Side-chain changes in a minibinder against a ferritin-like protein

The surface that the binder covers on its target, a ferritin-like protein from Lactobacillales, is mostly helical, with a neighbouring loop and the C-terminal tail at its margins. The binder is a helical minibinder of 69 residues. All structures and binding effects described here are computed, and none has been measured.

Target sequence: MKYTATKETLNQLVADLSQMAMVIHQTHWYMRGTNFLKLHPLMDDLMDEINDQLDVISERLLALDGHPFSTLAEMAANTKIKDWPGNFDKTTPERLAHLVDGYRYLAALYQHGIEVSDTEKDYSTQDIFIGFKTAIEKKIWMLQAELDQAPEIDA

Starting design: GKPPLTPRQQRLLARGENEDKSWAERLQAAAKLLAELPTGYTFEQLIDDDNPDAMKNMFKDIRENYKVQ

The predicted pose of the binder on its target:
């Protein structure tokens, strides 16, 4: 089997992007407070972007004769993004900080994908990881700016 | 002995060891150190639910093997 580590990373991303989409949905539903009228529709854009990445990632895995996770049970069993049950008690800054944590994890996972695809010489998959890591880091910057904090991408 | 950590690597280690930082923030620091140092750890180990101390142990090993500062 070729590209073994790359394909494992693609499938880890399938689970994690699926869970991240649900985290963004939860933020969309439970968010209240200052800037709601701007932030609530922003969540739709964030969900669209994560779902677009999920589509590309799962289809690349299929193109490599892989088997994407495809049930809720598989996503839940494999995601590293922990459940954070929804409620109305969390503040908007807490919710945005939680989104940033999800994006920071995804950025680290995409970086790992860049490294394993480089080793395996799957440069086409590597290109996907590079582009999506850039997009994720842009979201980290924008959400951190909303929190009045530096992006801290280049620590 | 190994060469001392660079200032950047020392900042990454301090960030990874900072319990006030989130798991994801510490993971980003760990992943960068993993790419730069021969730690003996893999990224898969750092995110493995069945190995919850892997990241902490990696930081401890780095501090012990490179510490002379």
């Amino acid at each position: 089997m070729k590209y073994t580590a790359t394909k494992e990373t693609l499938n880890q991303l399938v689970a994690d992007l699926s869970q991240m989409a649900m985290v963004i949905h939860q933020t969309h539903w439970y968010m209240r407070g200052t800037n709601f009228l701007k932030l609530h529709p922003l969540m739709d854009d964030l969900m669209d972007e994560i779902n677009d990445q999920l589509d590309v990632i799962s289809e690349r895995l299929l193109a490599l004769d892989g088997h994407p996770f495809s049930t809720l049970a598989e996503m839940a069993a494999n995601t590293k993004i922990k459940d954070w049950p929804g409620n109305f008690d969390k503040t908007t800054p807490e919710r945005l900080a939680h989104l940033v944590d999800g994006y920071r994890y995804l950025a680290a996972l995409y970086q790992h994908g860049i490294e394993v695809s480089d080793t395996e010489k799957d440069y086409s998959t590597q290109d996907i990881f590079i582009g999506f890591k850039t997009a994720i880091e842009k979201k980290i910057w924008m959400l951190q700016a909303e929190l009045d904090q530096a992006p801290e991408i280049d620590a | 002995g190994k060469p001392p950590l660079t200032p950047r690597q020392q900042r990454l280690l301090a960030r990874g060891e900072n319990e006030d930082k989130s798991w994801a923030e510490r993971l980003q620091a760990a992943a960068k150190l993993l790419a730069e140092l021969p730690t003996g750890y893999t990224f898969e180990q750092l995110i493995d639910d069945d190995n919850p101390d892997a990241m902490k142990n990696m930081f401890k090993d780095i501090r012990e093997n490179y510490k002379v500062q």

In the starting model, the binder's second helix lies along the target from Asp101 to Ala108. Its third helix continues the interface toward the target's His112 and Lys80, while its first approaches the tail, Glu152 to Ala155. Each variant alters the binder and is compared with the running best, initially the starting design.

The first variant changes leucine 27 to tyrosine in the second helix, where the leucine rests against the target's Tyr105 and Ala108. It ranks far worse, and the model cannot place the binder reliably. A long aromatic side chain with a hydroxyl tip probably does not fit this nonpolar site.

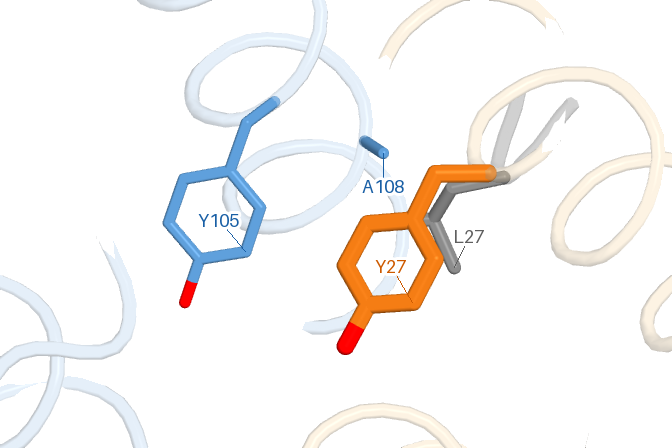
Leucine 27 to tyrosine, with the old side chain in gray, the new one in orange and the target's Tyr105 and Ala108 in blue. Only one of the repeated predictions is pictured each time, with dashes for its possible hydrogen bonds; the text counts only contacts that most of the models share.

The next variant combines phenylalanine 43 to tyrosine with isoleucine 47 to aspartate, both in the third helix. Phe43 covers the target's Ala108, Leu109 and His112, and Ile47 leans on its Lys80. The pair is predicted to weaken binding greatly, and no dependable arrangement of the complex emerges. Both changes add polarity at hydrophobic contacts, but their effects cannot be separated.

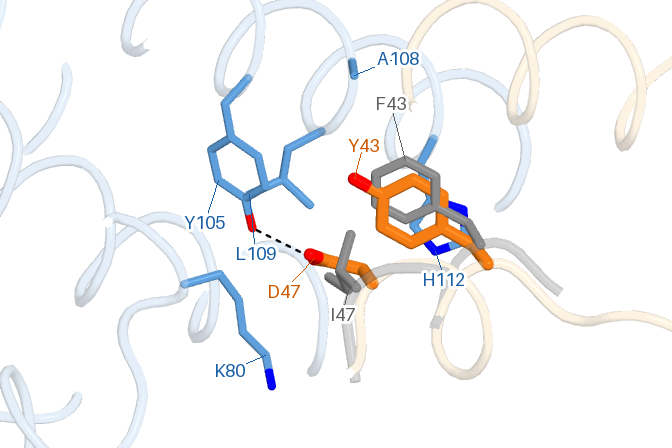
Phenylalanine 43 to tyrosine and isoleucine 47 to aspartate, with the target's Lys80, Tyr105, Ala108, Leu109 and His112.

In the second helix, tryptophan 23 to phenylalanine is paired with alanine 35 to lysine. The tryptophan lies against the target's Tyr105, and the alanine grazes its Glu115. This variant scores below the running best. Lys35 forms a salt bridge with Glu115, but the smaller ring of Phe23 keeps no consistent hold on the target. The lost aromatic contact may matter, although either change could be responsible.

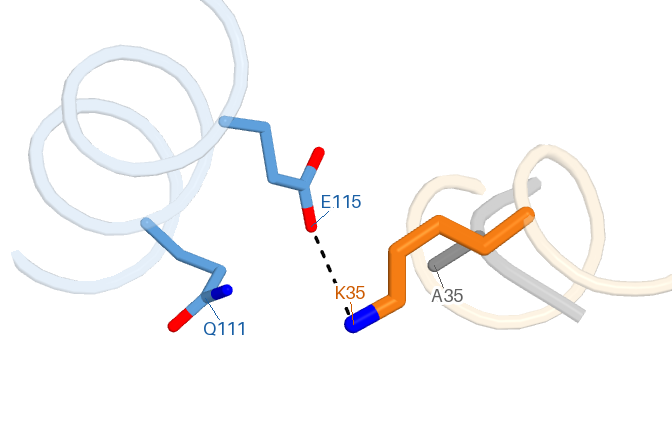
Alanine 35 to lysine, with the target's Gln111 and Glu115.

Arginine 8 to alanine alters a first-helix residue that has no lasting contact with the target. The variant ranks better and becomes the running best, so Ala8 is carried forward. The alanine only brushes the target's Ala155, but the binder's Arg11 now rests on that residue, and its Arg15 exchanges a salt bridge with Glu152 for packing and a backbone hydrogen bond. Removing a long side chain may let the helix settle against the tail.

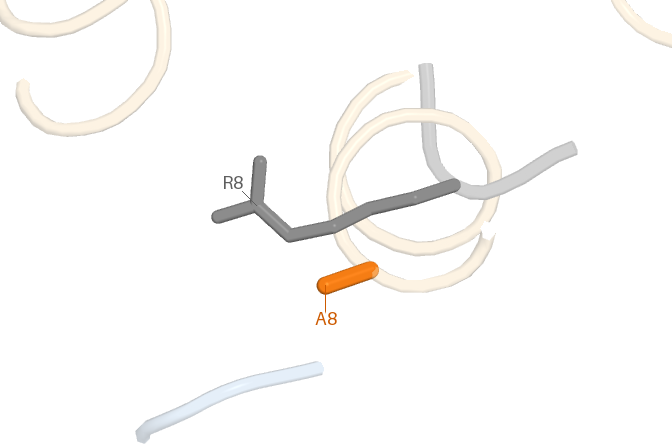
Arginine 8 to alanine, with no target residue near enough to be drawn.

Arginine 11 to isoleucine replaces the first-helix residue that has just come to rest on the target's Ala155. The ranking is essentially unchanged, and the change is set aside. Isoleucine keeps that contact, though the binder's Arg15 loses its backbone hydrogen bond to Glu152. The positive charge at position 11 thus appears dispensable.

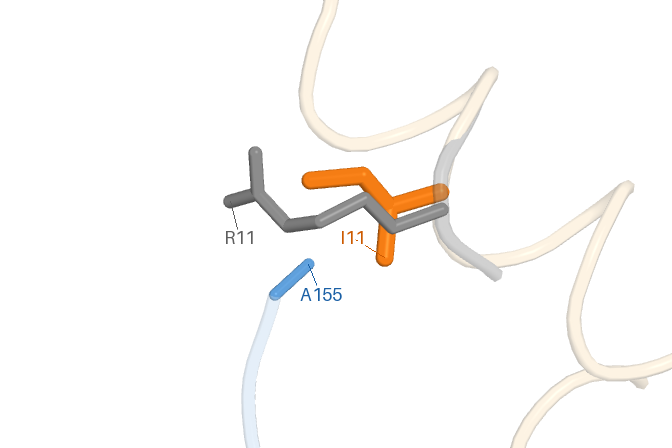
Arginine 11 to isoleucine, with the target's Ala155.

The adjacent binder residue also touches the target's Ala155 and is changed from leucine 12 to phenylalanine. The variant scores level with the running best and is not kept. The ring reaches the target's Asp154 as well as Ala155, while the binder's Lys32 loses a hydrogen bond to the backbone of Ile153. Gain and loss may roughly cancel.

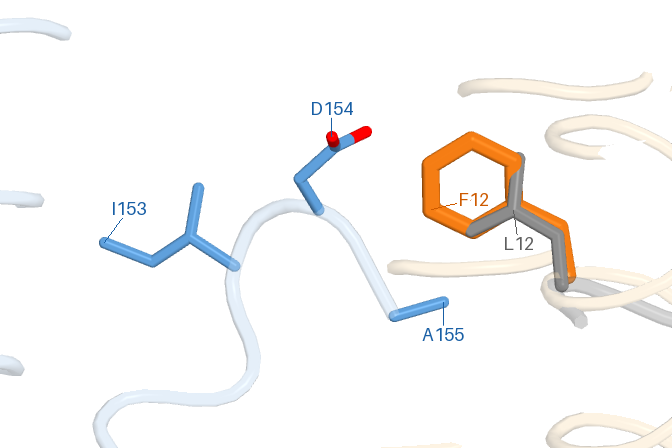
Leucine 12 to phenylalanine, with the target's Ile153, Asp154 and Ala155.

Phenylalanine 43 to threonine removes the ring that spans the target's Ala108, Leu109 and His112. The modelled interface deteriorates. Threonine reaches only His112, which suggests that a short, partly polar side chain leaves the hydrophobic surface of Ala108 and Leu109 uncovered.

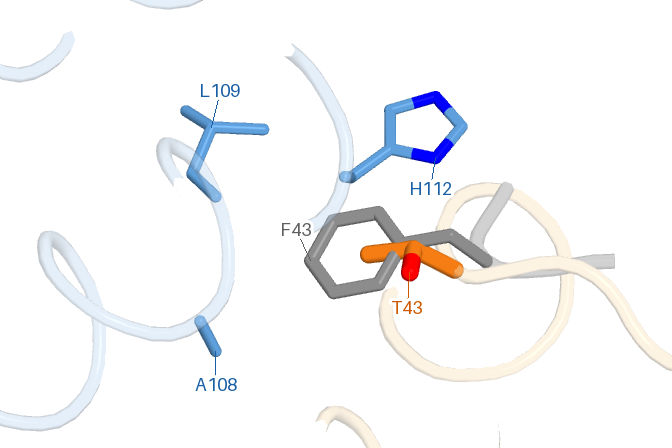
Phenylalanine 43 to threonine, with the target's Ala108, Leu109 and His112.

Leucine 12 to isoleucine exchanges the side chain lying on the target's Ala155 for its isomer. By the model, this variant is less likely to bind. Ile12 still touches Ala155, but the binder's Arg11 no longer does, and its Arg15 loses the backbone hydrogen bond to Glu152. Isoleucine branches closer to the main chain than leucine or phenylalanine, which may disturb the fit of its neighbours.

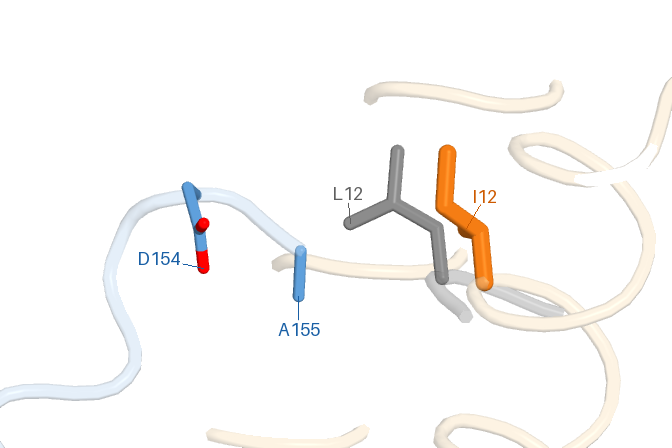
Leucine 12 to isoleucine, with the target's Asp154 and Ala155.

Glutamate 44 to methionine affects a third-helix residue that hydrogen bonds to the target's His112 but sits near the like charge of its Glu8. Predicted binding stays about the same, and the glutamate is retained. Methionine lies against the target's Glu8, Gln12 and His112, so new packing and relief from repulsion may offset the lost hydrogen bond. Contacts with the tail also rearrange.

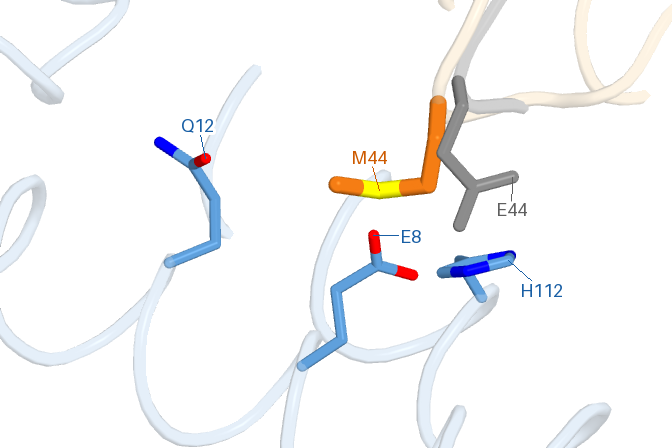
Glutamate 44 to methionine, with the target's Glu8, Gln12 and His112.

Alanine 35 to valine enlarges a second-helix residue that sits against the target's Glu115 in the running best. It ranks about the same and is not adopted. Valine touches the same glutamate and finds no new partner, while the binder's Ala31 loses contact with Gln111. A little more nonpolar bulk seems to be tolerated without benefit.

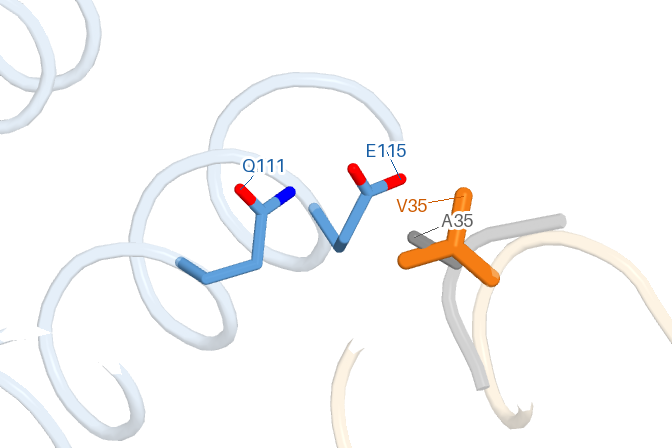
Alanine 35 to valine, with the target's Gln111 and Glu115.

Arginine 11 to phenylalanine revisits the binder's contact with the target's Ala155. The result scores below the running best. The ring has no stable target contact, and the binder's Leu12 also parts from Ala155. A broad, rigid ring may suit this space less well than the aliphatic portions of arginine or isoleucine.

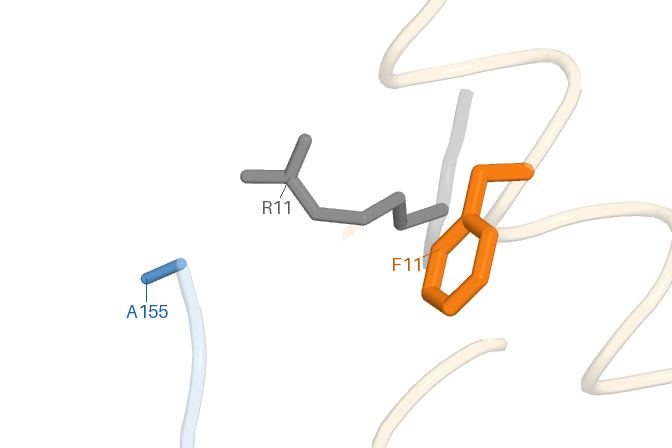
Arginine 11 to phenylalanine, with the target's Ala155.

One turn along the first helix comes arginine 15 to histidine. The arginine lies against the target's Glu152 and hydrogen bonds to its backbone, despite the nearby positive charge of the target's Arg104. The change is predicted to weaken binding. Histidine touches only Ala155, which the binder's Leu12 now leaves. The shorter side chain probably cannot reproduce arginine's hydrogen bonding to the tail.

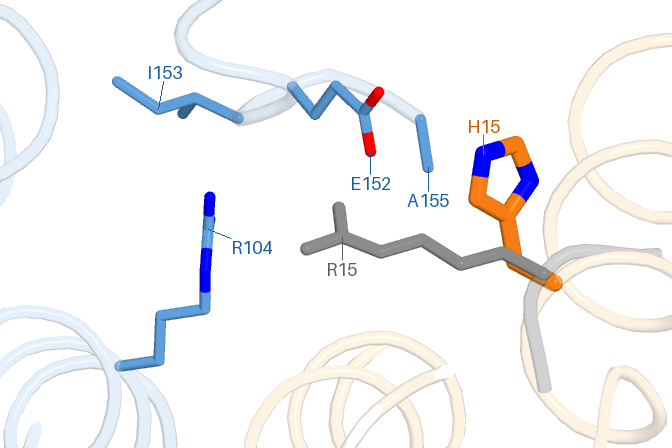
Arginine 15 to histidine, with the target's Arg104, Glu152, Ile153 and Ala155.

Lysine 32 to methionine replaces a second-helix residue that donates a hydrogen bond to the backbone of the target's Ile153. The modelled interface improves, and Met32 joins Ala8 in the running best. Methionine makes only glancing contact with Ile153, and the binder's Arg15 moves its backbone hydrogen bond from Glu152 to Asp154. The contacts do not clearly explain the gain, although an uncharged side chain may be easier to shield from water here.

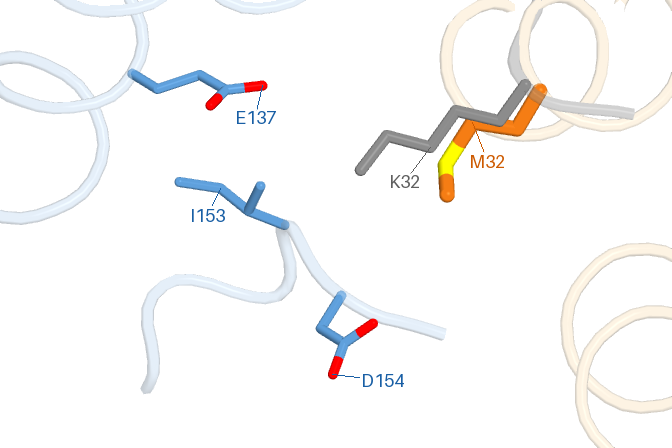
Lysine 32 to methionine, with the target's Glu137, Ile153 and Asp154.

Phenylalanine 43 to isoleucine puts an aliphatic side chain in place of the ring over the target's Ala108, Leu109 and His112. This variant scores far below the running best. Like threonine, isoleucine retains only His112. Hydrophobicity alone appears insufficient without the reach and flat shape of the ring.

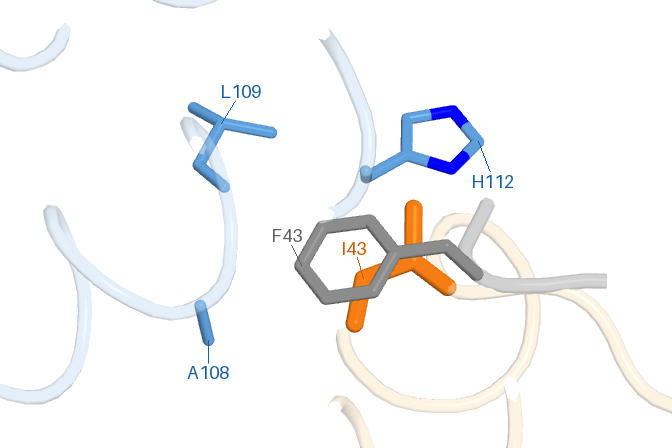
Phenylalanine 43 to isoleucine, with the target's Ala108, Leu109 and His112.

Leucine 27 to aspartate introduces a charge where the binder meets the target's Tyr105 and Ala108. The model finds this variant much less likely to bind and settles on no trustworthy placement. Burying a carboxylate is costly, and together with the tyrosine result this suggests that the site needs both the size and the nonpolar character of leucine.

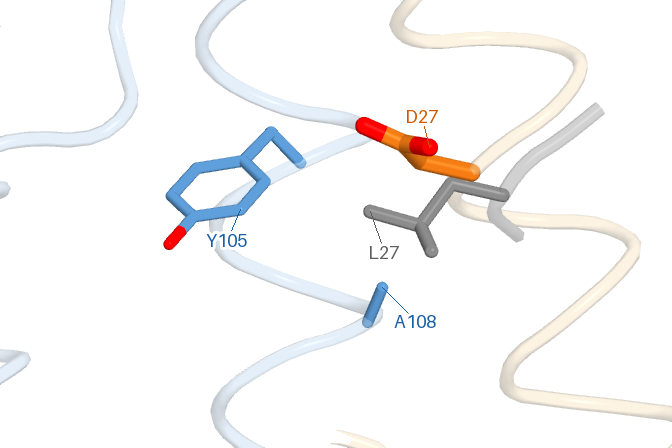
Leucine 27 to aspartate, with the target's Tyr105 and Ala108.

Phenylalanine 43 to valine again alters the contact with the target's Ala108, Leu109 and His112. The variant ranks worse. Valine touches only His112, and the binder also loses the hydrogen bond from Glu44 to His112 and the salt bridge from Asp49 to Lys82. Insufficient reach is again the likely cause, though the contacts do not explain why isoleucine costs more than valine or threonine.

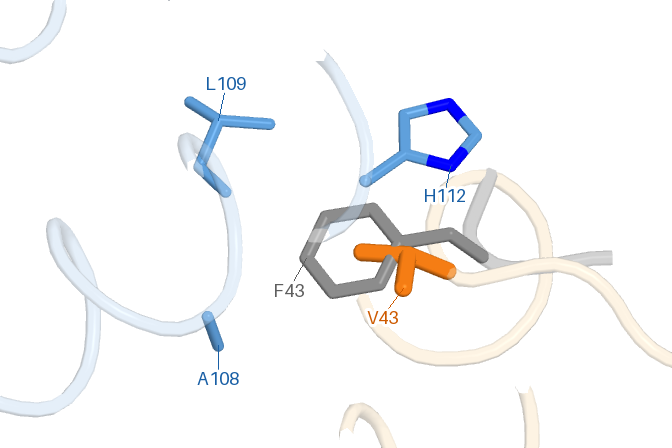
Phenylalanine 43 to valine, with the target's Ala108, Leu109 and His112.

Alanine 35 to arginine places a positive side chain where the alanine meets the target's Glu115. The modelled interface deteriorates. Arg35 forms a salt bridge with Glu115 and touches Gln111, but the binder's Arg11, Arg15 and Lys21 lose contacts with the target's tail. A long side chain here may shift the binder enough to cost more than the ion pair provides.

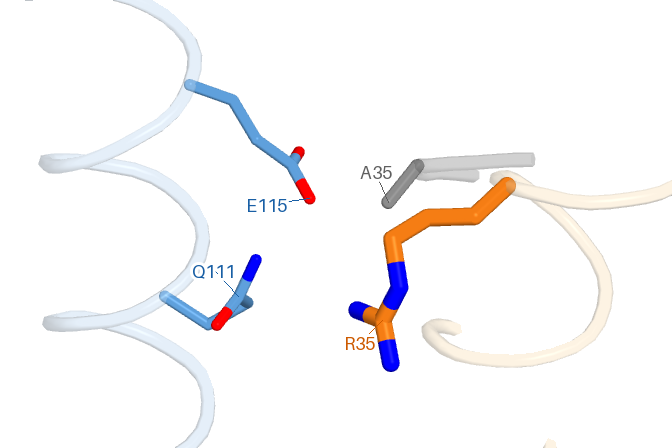
Alanine 35 to arginine, with the target's Gln111 and Glu115.

Glutamine 28 to glutamate is combined with alanine 35 to lysine, both in the second helix. The glutamine lies against the target's Arg104 and hydrogen bonds to it, and the alanine touches its Glu115. Together they are predicted to weaken binding sharply. Glu28 forms a salt bridge with Arg104, Lys35 touches Glu115 without forming one, and the binder's Leu12, Arg15 and Lys21 lose tail contacts. That loss resembles the one seen with Arg35, but neither change can be blamed alone.

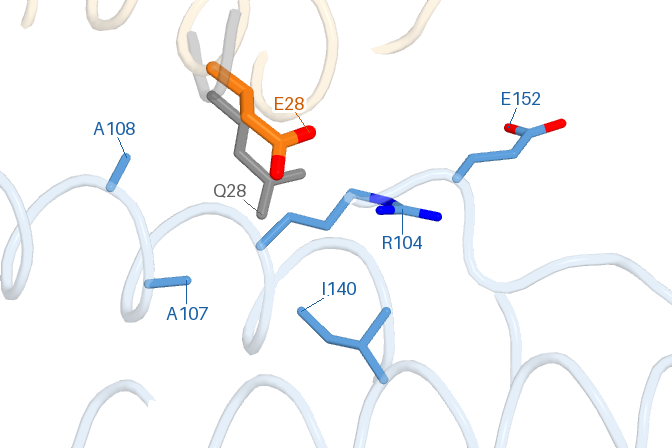
Glutamine 28 to glutamate, with the target's Arg104, Ala107, Ala108, Ile140 and Glu152.

Another variant pairs arginine 11 to isoleucine with glutamate 25 to tyrosine. Arg11 rests on the target's Ala155, while Glu25, in the second helix, touches its Arg104 close to the like charges of Asp101 and Glu152. The pair ranks better, and both changes enter the running best. Ile11 keeps the Ala155 contact, and Tyr25 lies against Arg104 and Glu152, hydrogen bonding to the latter. The binder's Arg15 also regains its hold on Glu152. Since Ile11 alone makes little difference in an earlier design, replacing repulsion with packing at position 25 is a plausible explanation, but the tyrosine is never tested alone.

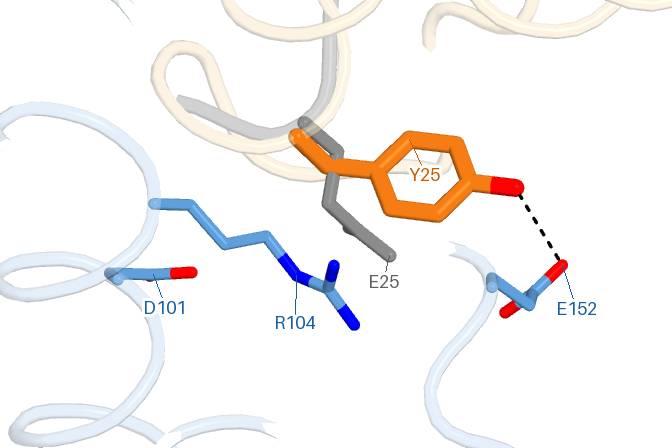
Glutamate 25 to tyrosine, with the target's Asp101, Arg104 and Glu152.

The best design overall therefore carries Ala8, Ile11, Tyr25 and Met32. It ranks far better than the starting design, and its interface is predicted with confidence.

Final design: GKPPLTPAQQILLARGENEDKSWAYRLQAAAMLLAELPTGYTFEQLIDDDNPDAMKNMFKDIRENYKVQ

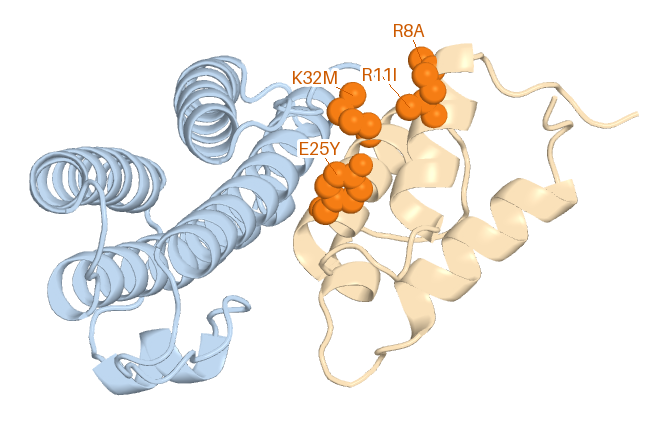
The whole final complex, with the target in pale blue, the binder in pale orange and the side chains that differ from the start as orange spheres.

Against this target, the predictions favor close hydrophobic coverage of the helix bearing Tyr105, Ala108, Leu109 and His112. The binder's Leu27 and Phe43 carry this contact. Tyrosine and aspartate should be avoided at position 27, and threonine, valine and isoleucine at position 43. The binder's Trp23 on Tyr105, Gln28 on Arg104 and Ile47 on Lys80 are prudent to keep, although each is altered only alongside another change.

Near the target's tail, the predictions favor a small residue at binder position 8, isoleucine or arginine rather than phenylalanine at 11, and leucine or phenylalanine rather than isoleucine at 12. Position 15 does better with arginine, which hydrogen bonds to the tail's backbone, than with histidine. Uncharged methionine is preferred to lysine at 32, and tyrosine at 25, together with Ile11, is preferred to a glutamate among acidic neighbours. Position 44 accepts either glutamate or methionine, while position 35 is best left small, since every variant with lysine or arginine there ranks worse. The predictions thus favor side chains that fit the nonpolar surface and preserve contact with the tail over charges added to form new salt bridges.